# Designing a nanobody against a DUF2141 protein

The target, a DUF2141 domain-containing protein from Cytophagales: MLILLSALSLFVSGEEPVKPPKKANLQIEIQNVRTMNGDVYIALFNVKNAFPEGKPMEGKKLEATDKSVQATFSVEPGDYAVAVYHDENGNGKMDKRMFGIPKEPYGFSNNFRPTMSAPKFSDCRFSVGDSGKLISIKLN

The starting nanobody: QVQLQESGGGLVQPGGSLRLSCAASGTIVSKVDMGWYRQAPGKERELVASINKKGTKLYAESVEGRFTISRDNVKNTLYLQMNSLKPEDTAMYYCRDLDSRSWGQGTQVTVSS

Co-folded model of the target and the binder:
């Protein structure tokens, strides 16, 4: 008969509450999907990523099924930039300006349109708060 | 098959209010992600409000604080309450089931003085 009634004191010492990571929904709508072929690639960058050519924080591939497609990311509140590319022929490659104007559509957050140089993070930056964010990006 | 029917559009003065309704069949509005889109003349359709399965609501910056998305699970109906309407809110408004990618037929909202 060795029942100890003081077992509750063993769970009190040394534990601090762990704050859960705050996540918010970032919904991205892609507009002006002109052909129902191939895939739309969405690349999400934070300030630590080399925008737009480096490795993104997260990416999503969507089938080009409608003139408007959308995806949702779960992210911590903070600053982000987005690059979007429609791979109409399904080759999985983002063509650069090596042979003139790209034939495949692209877009950036804030609907920024670069002219002479690649966009900077600051050109495409937007903030996501605790309540989340919905943005739209129009393919050209 | 999913069917969506919008109603409640009309002509309203700037600063006015309208409530749009989207009656759904072939889907359950509380069990899918739903959205309201709008298309002004010469513009692309844009997503202005969404509500997910868990009831999380998101808004485009252009309508945040003025528009409220909601649903009535008994009537299986999605709503968009539009307050403080501006001429730039003039558009055809569409309901969409985001999971099935089904569209409604649209209801016209015209805001003019």
């Amino acid at each position: 008969m060795l029942i100890l009634l003081s077992a509750l004191s063993l769970f009190v010492s040394g534990e601090e509450p762990v704050k859960p990571p705050k996540k918010a929904n970032l919904q991205i709508e892609i507009q002006n999907v002109r052909t129902m072929n191939g895939d739309v690639y969405i690349a999400l960058f934070n300030v630590k990523n080399a925008f737009p050519e480096g490795k993104p924080m997260e990416g999503k591939k969507l089938e080009a099924t409608d003139k408007s497609v959308q995806a949702t990311f779960s992210v911590e509140p903070g600053d982000y930039a987005v690059a979007v590319y429609h791979d109409e022929n399904g080759n999985g490659k983002m063509d650069k300006r090596m042979f003139g104007i790209p034939k495949e559509p692209y877009g950036f957050s804030n609907n920024f349109r670069p002219t002479m140089s690649a966009p900077k993070f600051s050109d495409c930056r937007f903030s996501v708060g605790d309540s989340g964010k919905l943005i739209s990006i129009k393919l050209n | 098959q999913v069917q969506l029917q919008e109603s409640g559009g009309g002509l309203v003065q700037p600063g006015g209010s309208l409530r749009l309704s989207c009656a759904a069949s072939g889907t359950i509005v509380s069990k899918v992600d739903m959205g309201w889109y709008r298309q002004a003349p010469g513009k692309e359709r844009e997503l202005v409000a969404s509500i997910n399965k868990k009831g999380t609501k998101l808004y485009a910056e252009s309508v945040e604080g003025r528009f409220t998305i909601s649903r009535d699970n008994v009537k299986n109906t999605l709503y968009l309450q539009m307050n403080s309407l501006k001429p730039e809110d003039t558009a055809m408004y569409y309901c969409r089931d985001l999971d099935s990618r089904s569209w409604g037929q649209g209801t016209q909202v015209t805001v003019s003085s």

The site is a patch of target strands and loops. Binder Leu47 rests against target Gln27, Glu29 and Leu134, and binder Leu58 against target Asn25, Gly132 and Leu134. Binder Arg96 and Trp103 both engage Asp66 in a target loop.

All structures and binding outcomes here come from computation, not measurement. Numbering runs sequentially along each chain rather than following an antibody scheme, and every swap is in the binder.

1. Problem: Would you expect Tyr59Lys with Arg101Thr to loosen the starting binder's hold? Solution: Yes, the predicted hold loosens greatly. Tyr59 in CDR2 grazes target Leu134, while Arg101 in CDR3 hydrogen-bonds to target Thr65. The variant has no reliable placement, so its new contacts are unknown.

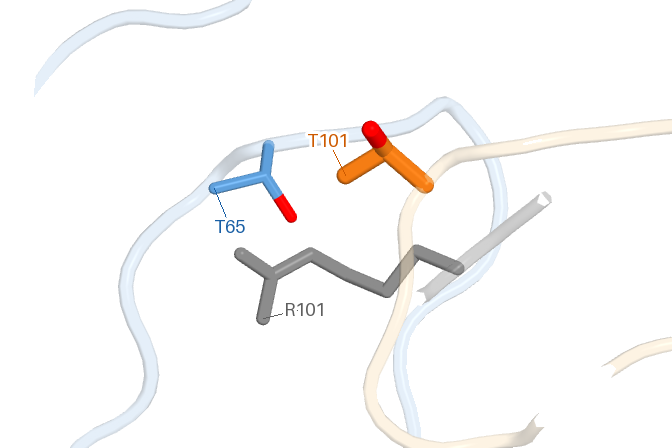
Arg101Thr beside target Thr65, with the old side chain gray, the new one orange and the target blue. Dashes in these pictures mark polar contacts in a single prediction; the discussion ignores those that don't recur across predictions.

2. Problem: Which way do Ser50Thr and Arg101Tyr shift affinity? Solution: Downward; predicted affinity drops. Ser50 in CDR2 hydrogen-bonds to target Gln27, as Arg101 does to target Thr65. An added methyl and a rigid ring may disturb these bonds, but the new pose is uncertain.

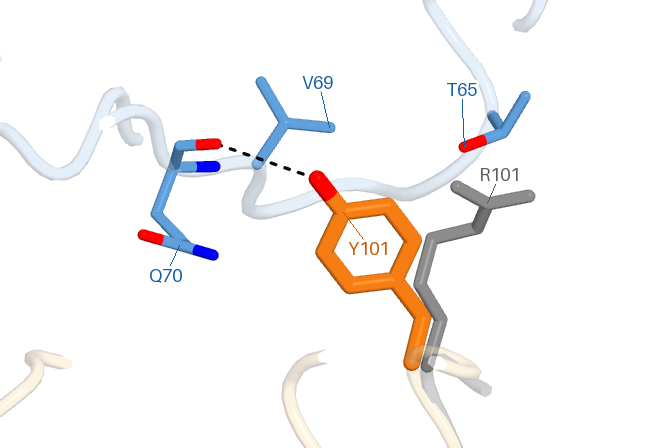
Arg101Tyr with target Thr65, Val69 and Gln70.

3. Problem: Would ordering Leu58Val with Arg96Asn give me a better binder? Solution: No, a far worse one is predicted, with no dependable pose. Valine shortens a CDR2 side chain lying against target Leu134, and neutral asparagine cannot reproduce the CDR3 salt bridge to target Asp66. Either could be responsible.

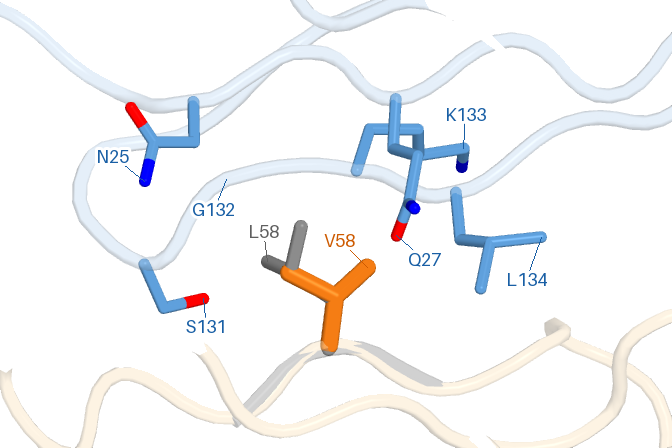
Leu58Val laid onto the earlier pose, near target Asn25, Gly132 and Leu134.

4. Problem: Should Ser30Gly with Lys57Ile loosen the hold? Solution: Yes, the modelled hold is much looser, and no clear pose emerges. Ser30 in CDR1 has no lasting target contact, and Lys57 in CDR2 only brushes target Ser131, so the contacts do not explain this.

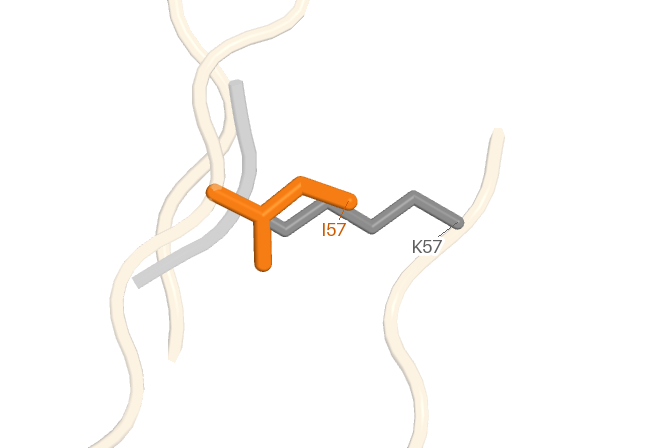
Lys57Ile laid onto the earlier pose, with no target residue close enough to draw.

5. Problem: Where does affinity go with Leu58Asn and Arg96Ile? Solution: Predicted affinity falls steeply. A polar amide replaces the leucine against target Leu134, and a hydrocarbon replaces the charge facing target Asp66. Both plausibly mismatch their partners, though there is no trustworthy pose to check.

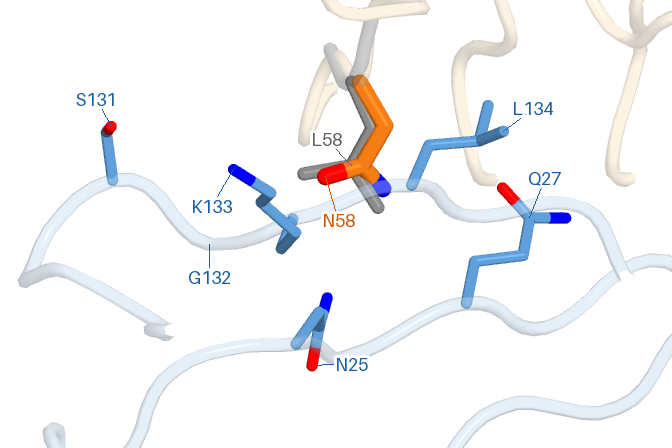
Leu58Asn overlaid on the earlier pose, with target Asn25, Gly132 and Leu134.

6. Problem: Would Thr56Leu with Arg101Tyr make a better binder? Solution: No, a worse one is expected, and its placement is unresolved. Thr56 in CDR2 only skims target Asn25. Tyrosine may again sit awkwardly by target Thr65, but it is not tested alone.

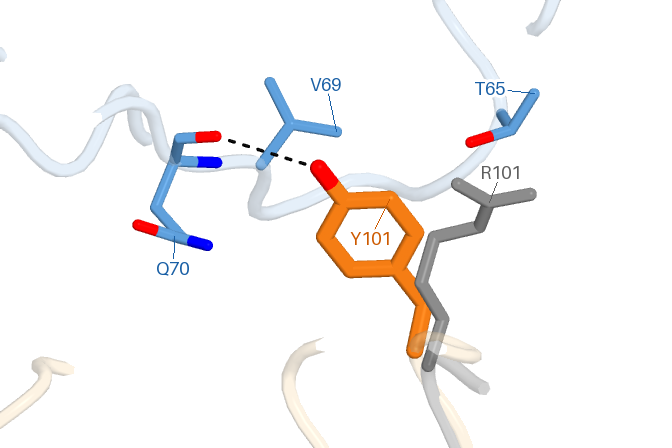
Arg101Tyr near target Thr65, Val69 and Gln70.

7. Problem: Would you expect Leu98Met and Ser100Thr, both in CDR3, to weaken the grip? Solution: Yes, the computed grip weakens. Methionine keeps leucine's contact with target Gln70, and neither residue at binder position 100 steadily meets the target. Binder Arg101 gains contact with target Asp66, but binder Arg96 loses its hydrogen bond to the target's Ser68 backbone, which may explain the cost.

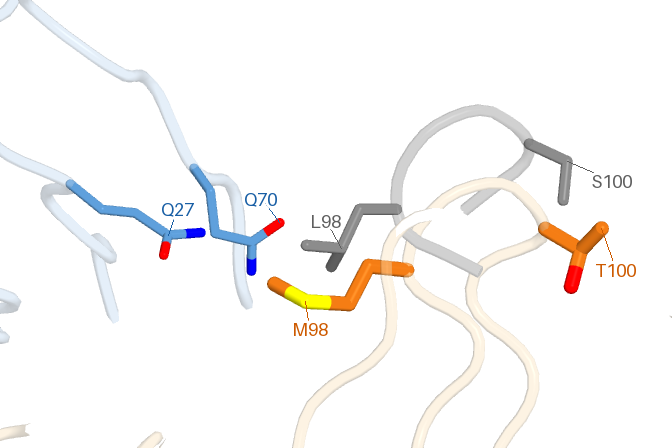
Leu98Met and Ser100Thr with target Gln27 and Gln70.

8. Problem: In which direction do Leu58Phe and Leu98Tyr move affinity? Solution: Sharply downward, by prediction. The leucines rest against the target's Leu134 patch and Gln70 respectively. Aromatic rings may fit those surfaces poorly, although the variant cannot be placed with confidence.

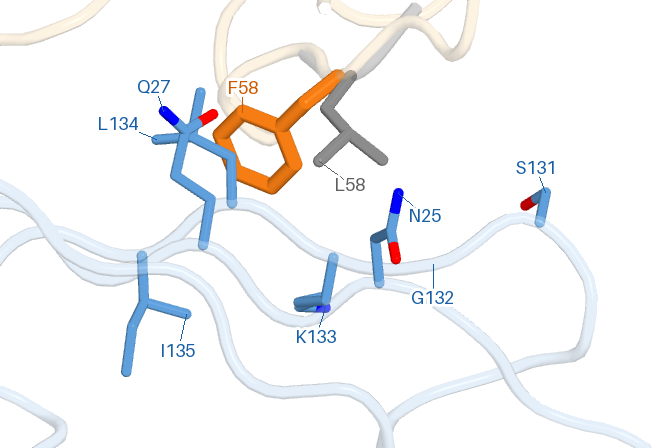
Leu58Phe laid onto the earlier pose, near target Asn25, Leu134 and Ile135.

9. Problem: Would ordering Tyr59Trp with Leu98Tyr improve my binder? Solution: No, it is predicted to be far worse, with no settled pose. Both swaps add bulk, one at a faint contact with target Leu134 and one against target Gln70. Crowding is a possible cause.

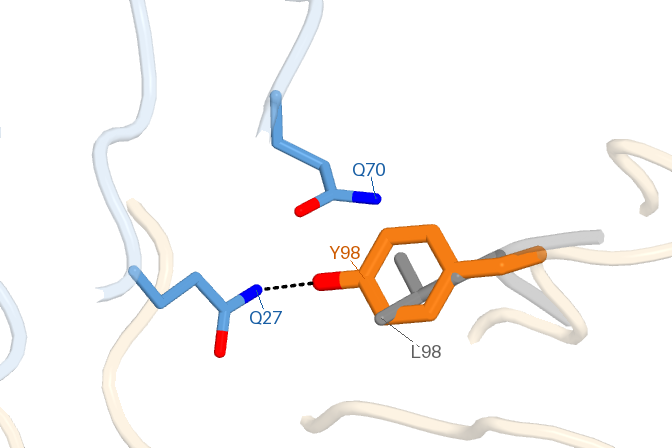
Leu98Tyr with target Gln27 and Gln70.

10. Problem: Do Tyr59Val and Arg96Gln loosen the hold? Solution: Yes, the predicted hold is far weaker and the pose unclear. Tyr59 makes little contact, whereas Arg96 bonds to target Asp66 and Ser68. Glutamine's lack of charge is a reasonable suspect, but the pairing prevents a verdict.

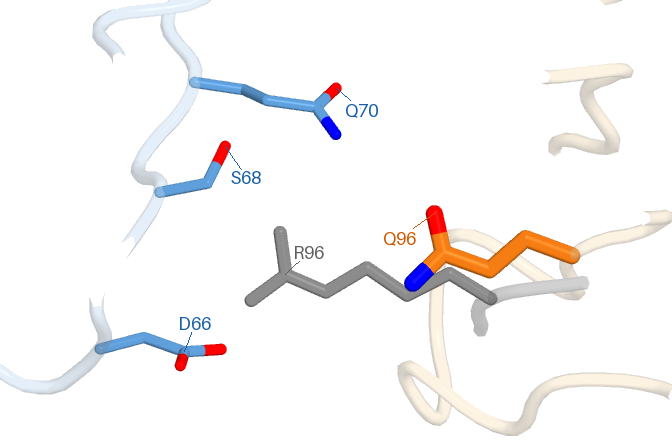
Arg96Gln with target Asp66, Ser68 and Gln70.

11. Problem: Which way do Val32His in CDR1 and Asp99Gly in CDR3 shift affinity? Solution: Upward; predicted affinity rises greatly, and this replaces the start as the best design so far. Neither position steadily touches the target, before or after. Binder Leu58 gains contact with target Lys133, while binder Tyr37 loses contact with target Glu29, which hardly explains the gain. Glycine might let CDR3 settle differently, but neither swap can take the credit alone.

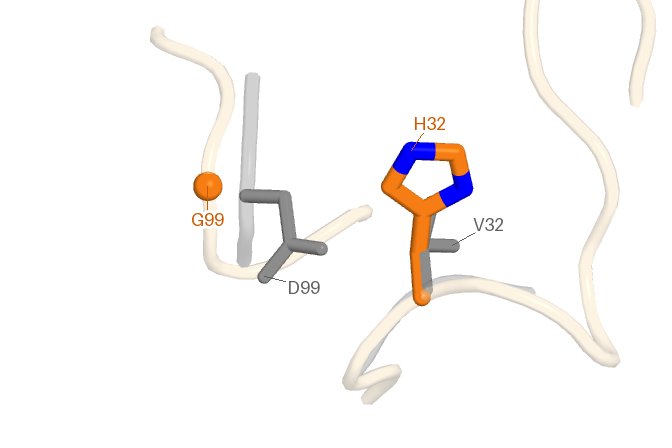
Val32His and Asp99Gly, with no target residue close enough to draw.

12. Problem: Would adding Leu98Met give me a better binder than I have now? Solution: No, a far worse one is predicted. Leucine nestles against target Gln70, whereas methionine merely brushes target Gln27. A new hydrogen bond from binder Arg101 to the target's Thr65 backbone does not compensate. Leucine's compact, branched shape probably fits better than a flexible chain.

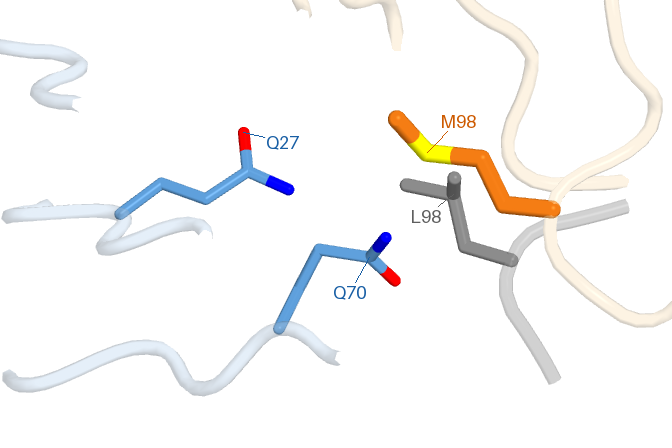
Leu98Met with target Gln27 and Gln70.

13. Problem: Would you expect Ser50Phe with Leu58Tyr to loosen the hold? Solution: Yes, the modelled hold loosens severely, leaving no reliable pose. Phenylalanine cannot make serine's hydrogen bond to target Gln27. Tyrosine may also fit badly where leucine now touches target Asn25, Gln27 and Gly132 through Leu134.

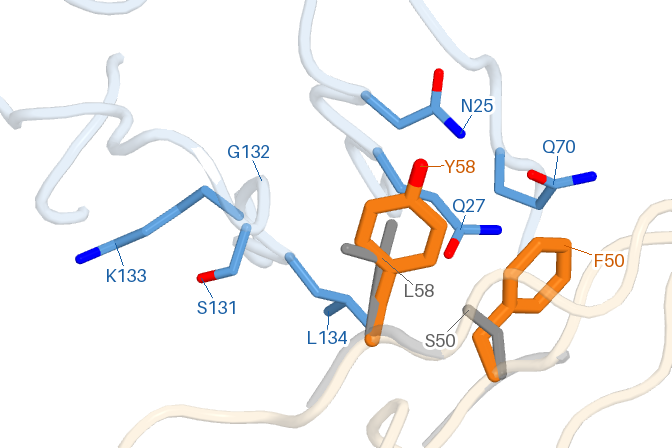
Leu58Tyr and Ser50Phe laid onto the earlier pose, near target Gln27, Gln70 and Leu134.

14. Problem: How does affinity respond to Leu58Asn with Arg96Asn? Solution: Computed affinity drops heavily, and the placement is uncertain. The pair gives up both a nonpolar surface against target Leu134 and the charge facing target Asp66, and either loss could matter.

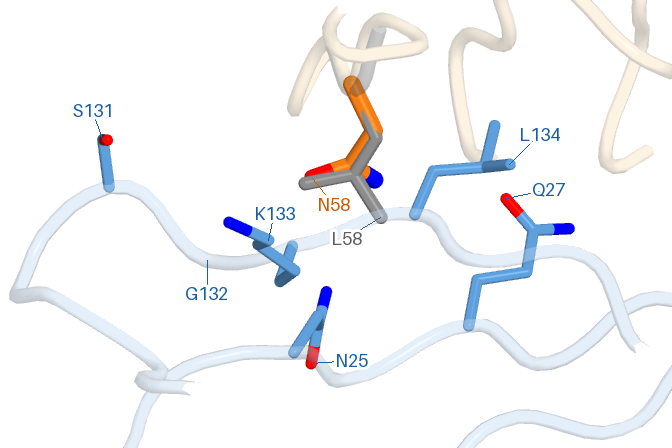
Leu58Asn overlaid on the earlier pose, with target Gln27, Lys133 and Leu134.

15. Problem: Would ordering Thr56Val get me a better binder? Solution: No, a roughly equivalent one is predicted, so the swap is not kept. Trading a hydroxyl for a methyl leaves the same glancing contact with target Asn25, suggesting the hydroxyl contributes little here. Elsewhere, binder Arg45 gains contact with target Lys67.

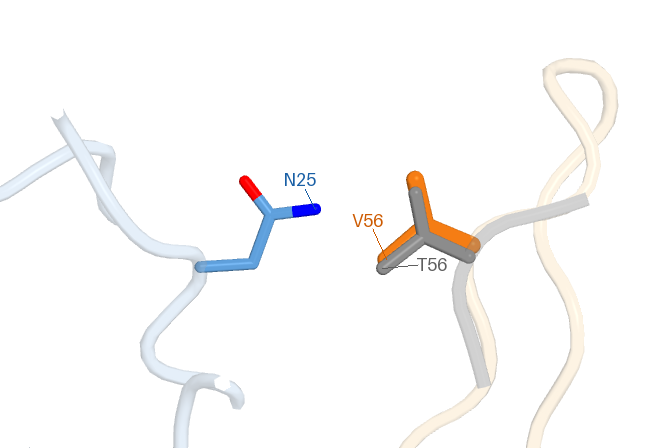
Thr56Val beside target Asn25.

16. Problem: Should Arg101Ser loosen the hold? Solution: No, the predicted hold tightens, and the swap joins the best design so far. Arginine at this stage simply leans on target Thr65, while serine hydrogen-bonds to that residue's backbone. A small polar side chain may meet this loop more easily.

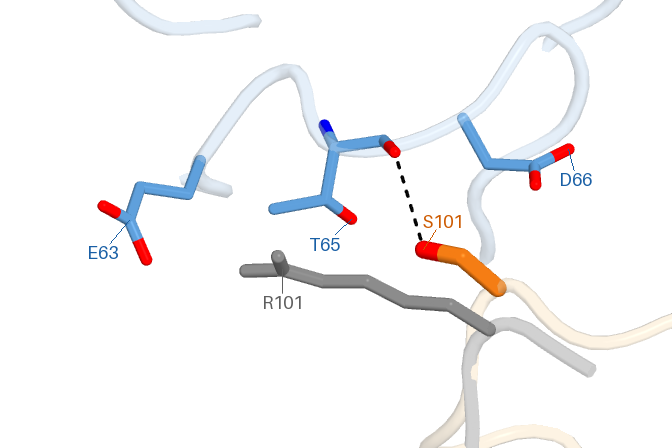
Arg101Ser with target Glu63, Thr65 and Asp66.

17. Problem: Which way do Asn52Leu and Ser101Asn move affinity? Solution: Upward; predicted affinity rises, and both are carried forward. In CDR2, Leu52 lies against target Asn25, which the old side chain only grazes. Binder Thr56 now touches and hydrogen-bonds to that same residue, and binder Arg96 adds a hydrogen bond to target Gln70. Asn101 loses serine's bond and only skims target Thr65 and Asp66. A closer CDR2 fit is a plausible reason, though the swaps are not separated.

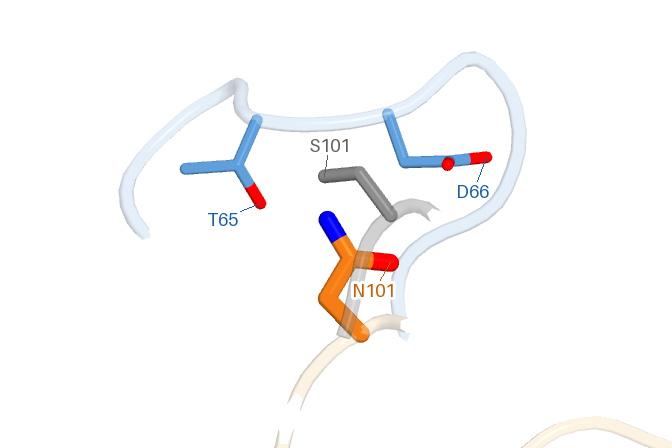
Ser101Asn with target Thr65 and Asp66.

18. Problem: Would Lys54Asn with Asn101Arg give me a better binder? Solution: No, predicted binding is about the same, and neither is kept. Asn54 turns a faint CDR2 contact with target Asn25 into a hydrogen bond, while Arg101 forms a salt bridge with target Glu63 and rests on target Thr65. Losses may offset these gains: binder Leu58 stops packing against target Leu134, and binder Arg96 loses its packing against target Asp66 and its bond to target Ser68.

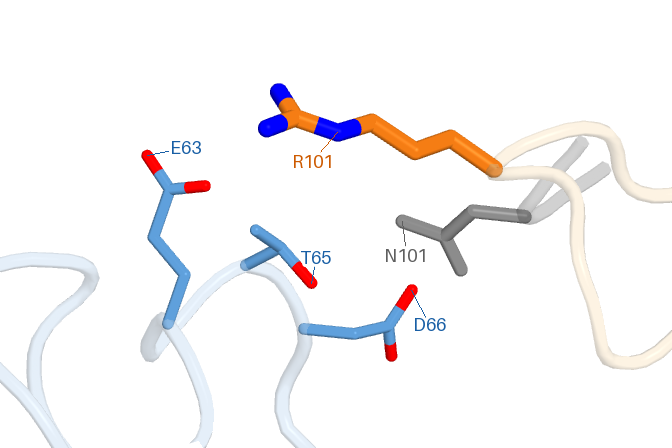
Asn101Arg with target Glu63, Thr65 and Asp66.

The best design overall comes from trial 17. It carries Val32His, Asn52Leu, Asp99Gly and Arg101Asn, has a confidently modelled interface, and is predicted to bind far better than the start.

Its sequence: QVQLQESGGGLVQPGGSLRLSCAASGTIVSKHDMGWYRQAPGKERELVASILKKGTKLYAESVEGRFTISRDNVKNTLYLQMNSLKPEDTAMYYCRDLGSNSWGQGTQVTVSS

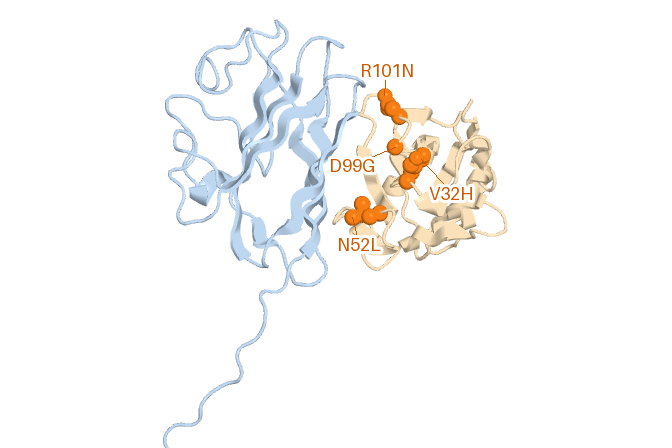
The final complex, with the target pale blue, the binder pale orange and the side chains that differ from the start as orange spheres.

So what does this target want? Along its strands, the predictions favor leucines: binder Leu52 against target Asn25, binder Leu58 against target Gln27 and Gly132 through Leu134, and binder Leu98 against target Gln70. Small hydroxyl side chains, binder Ser50 and Thr56, supply hydrogen bonds to target Gln27 and Asn25. At target Asp66, the predictions favor the positive charge of binder Arg96. The binder's framework residues Tyr37, Glu44, Leu47 and Trp103 complete the interface, though no trial tests them.

The predictions also favor binder His32 and Gly99 together, despite their lack of steady contacts, and allow several polar side chains at binder position 101. They argue against methionine at binder position 98 and, on the evidence of paired swaps only, against replacing Arg96, making Leu58 smaller or polar, or putting aromatic rings at binder positions 50, 58, 98 and 101.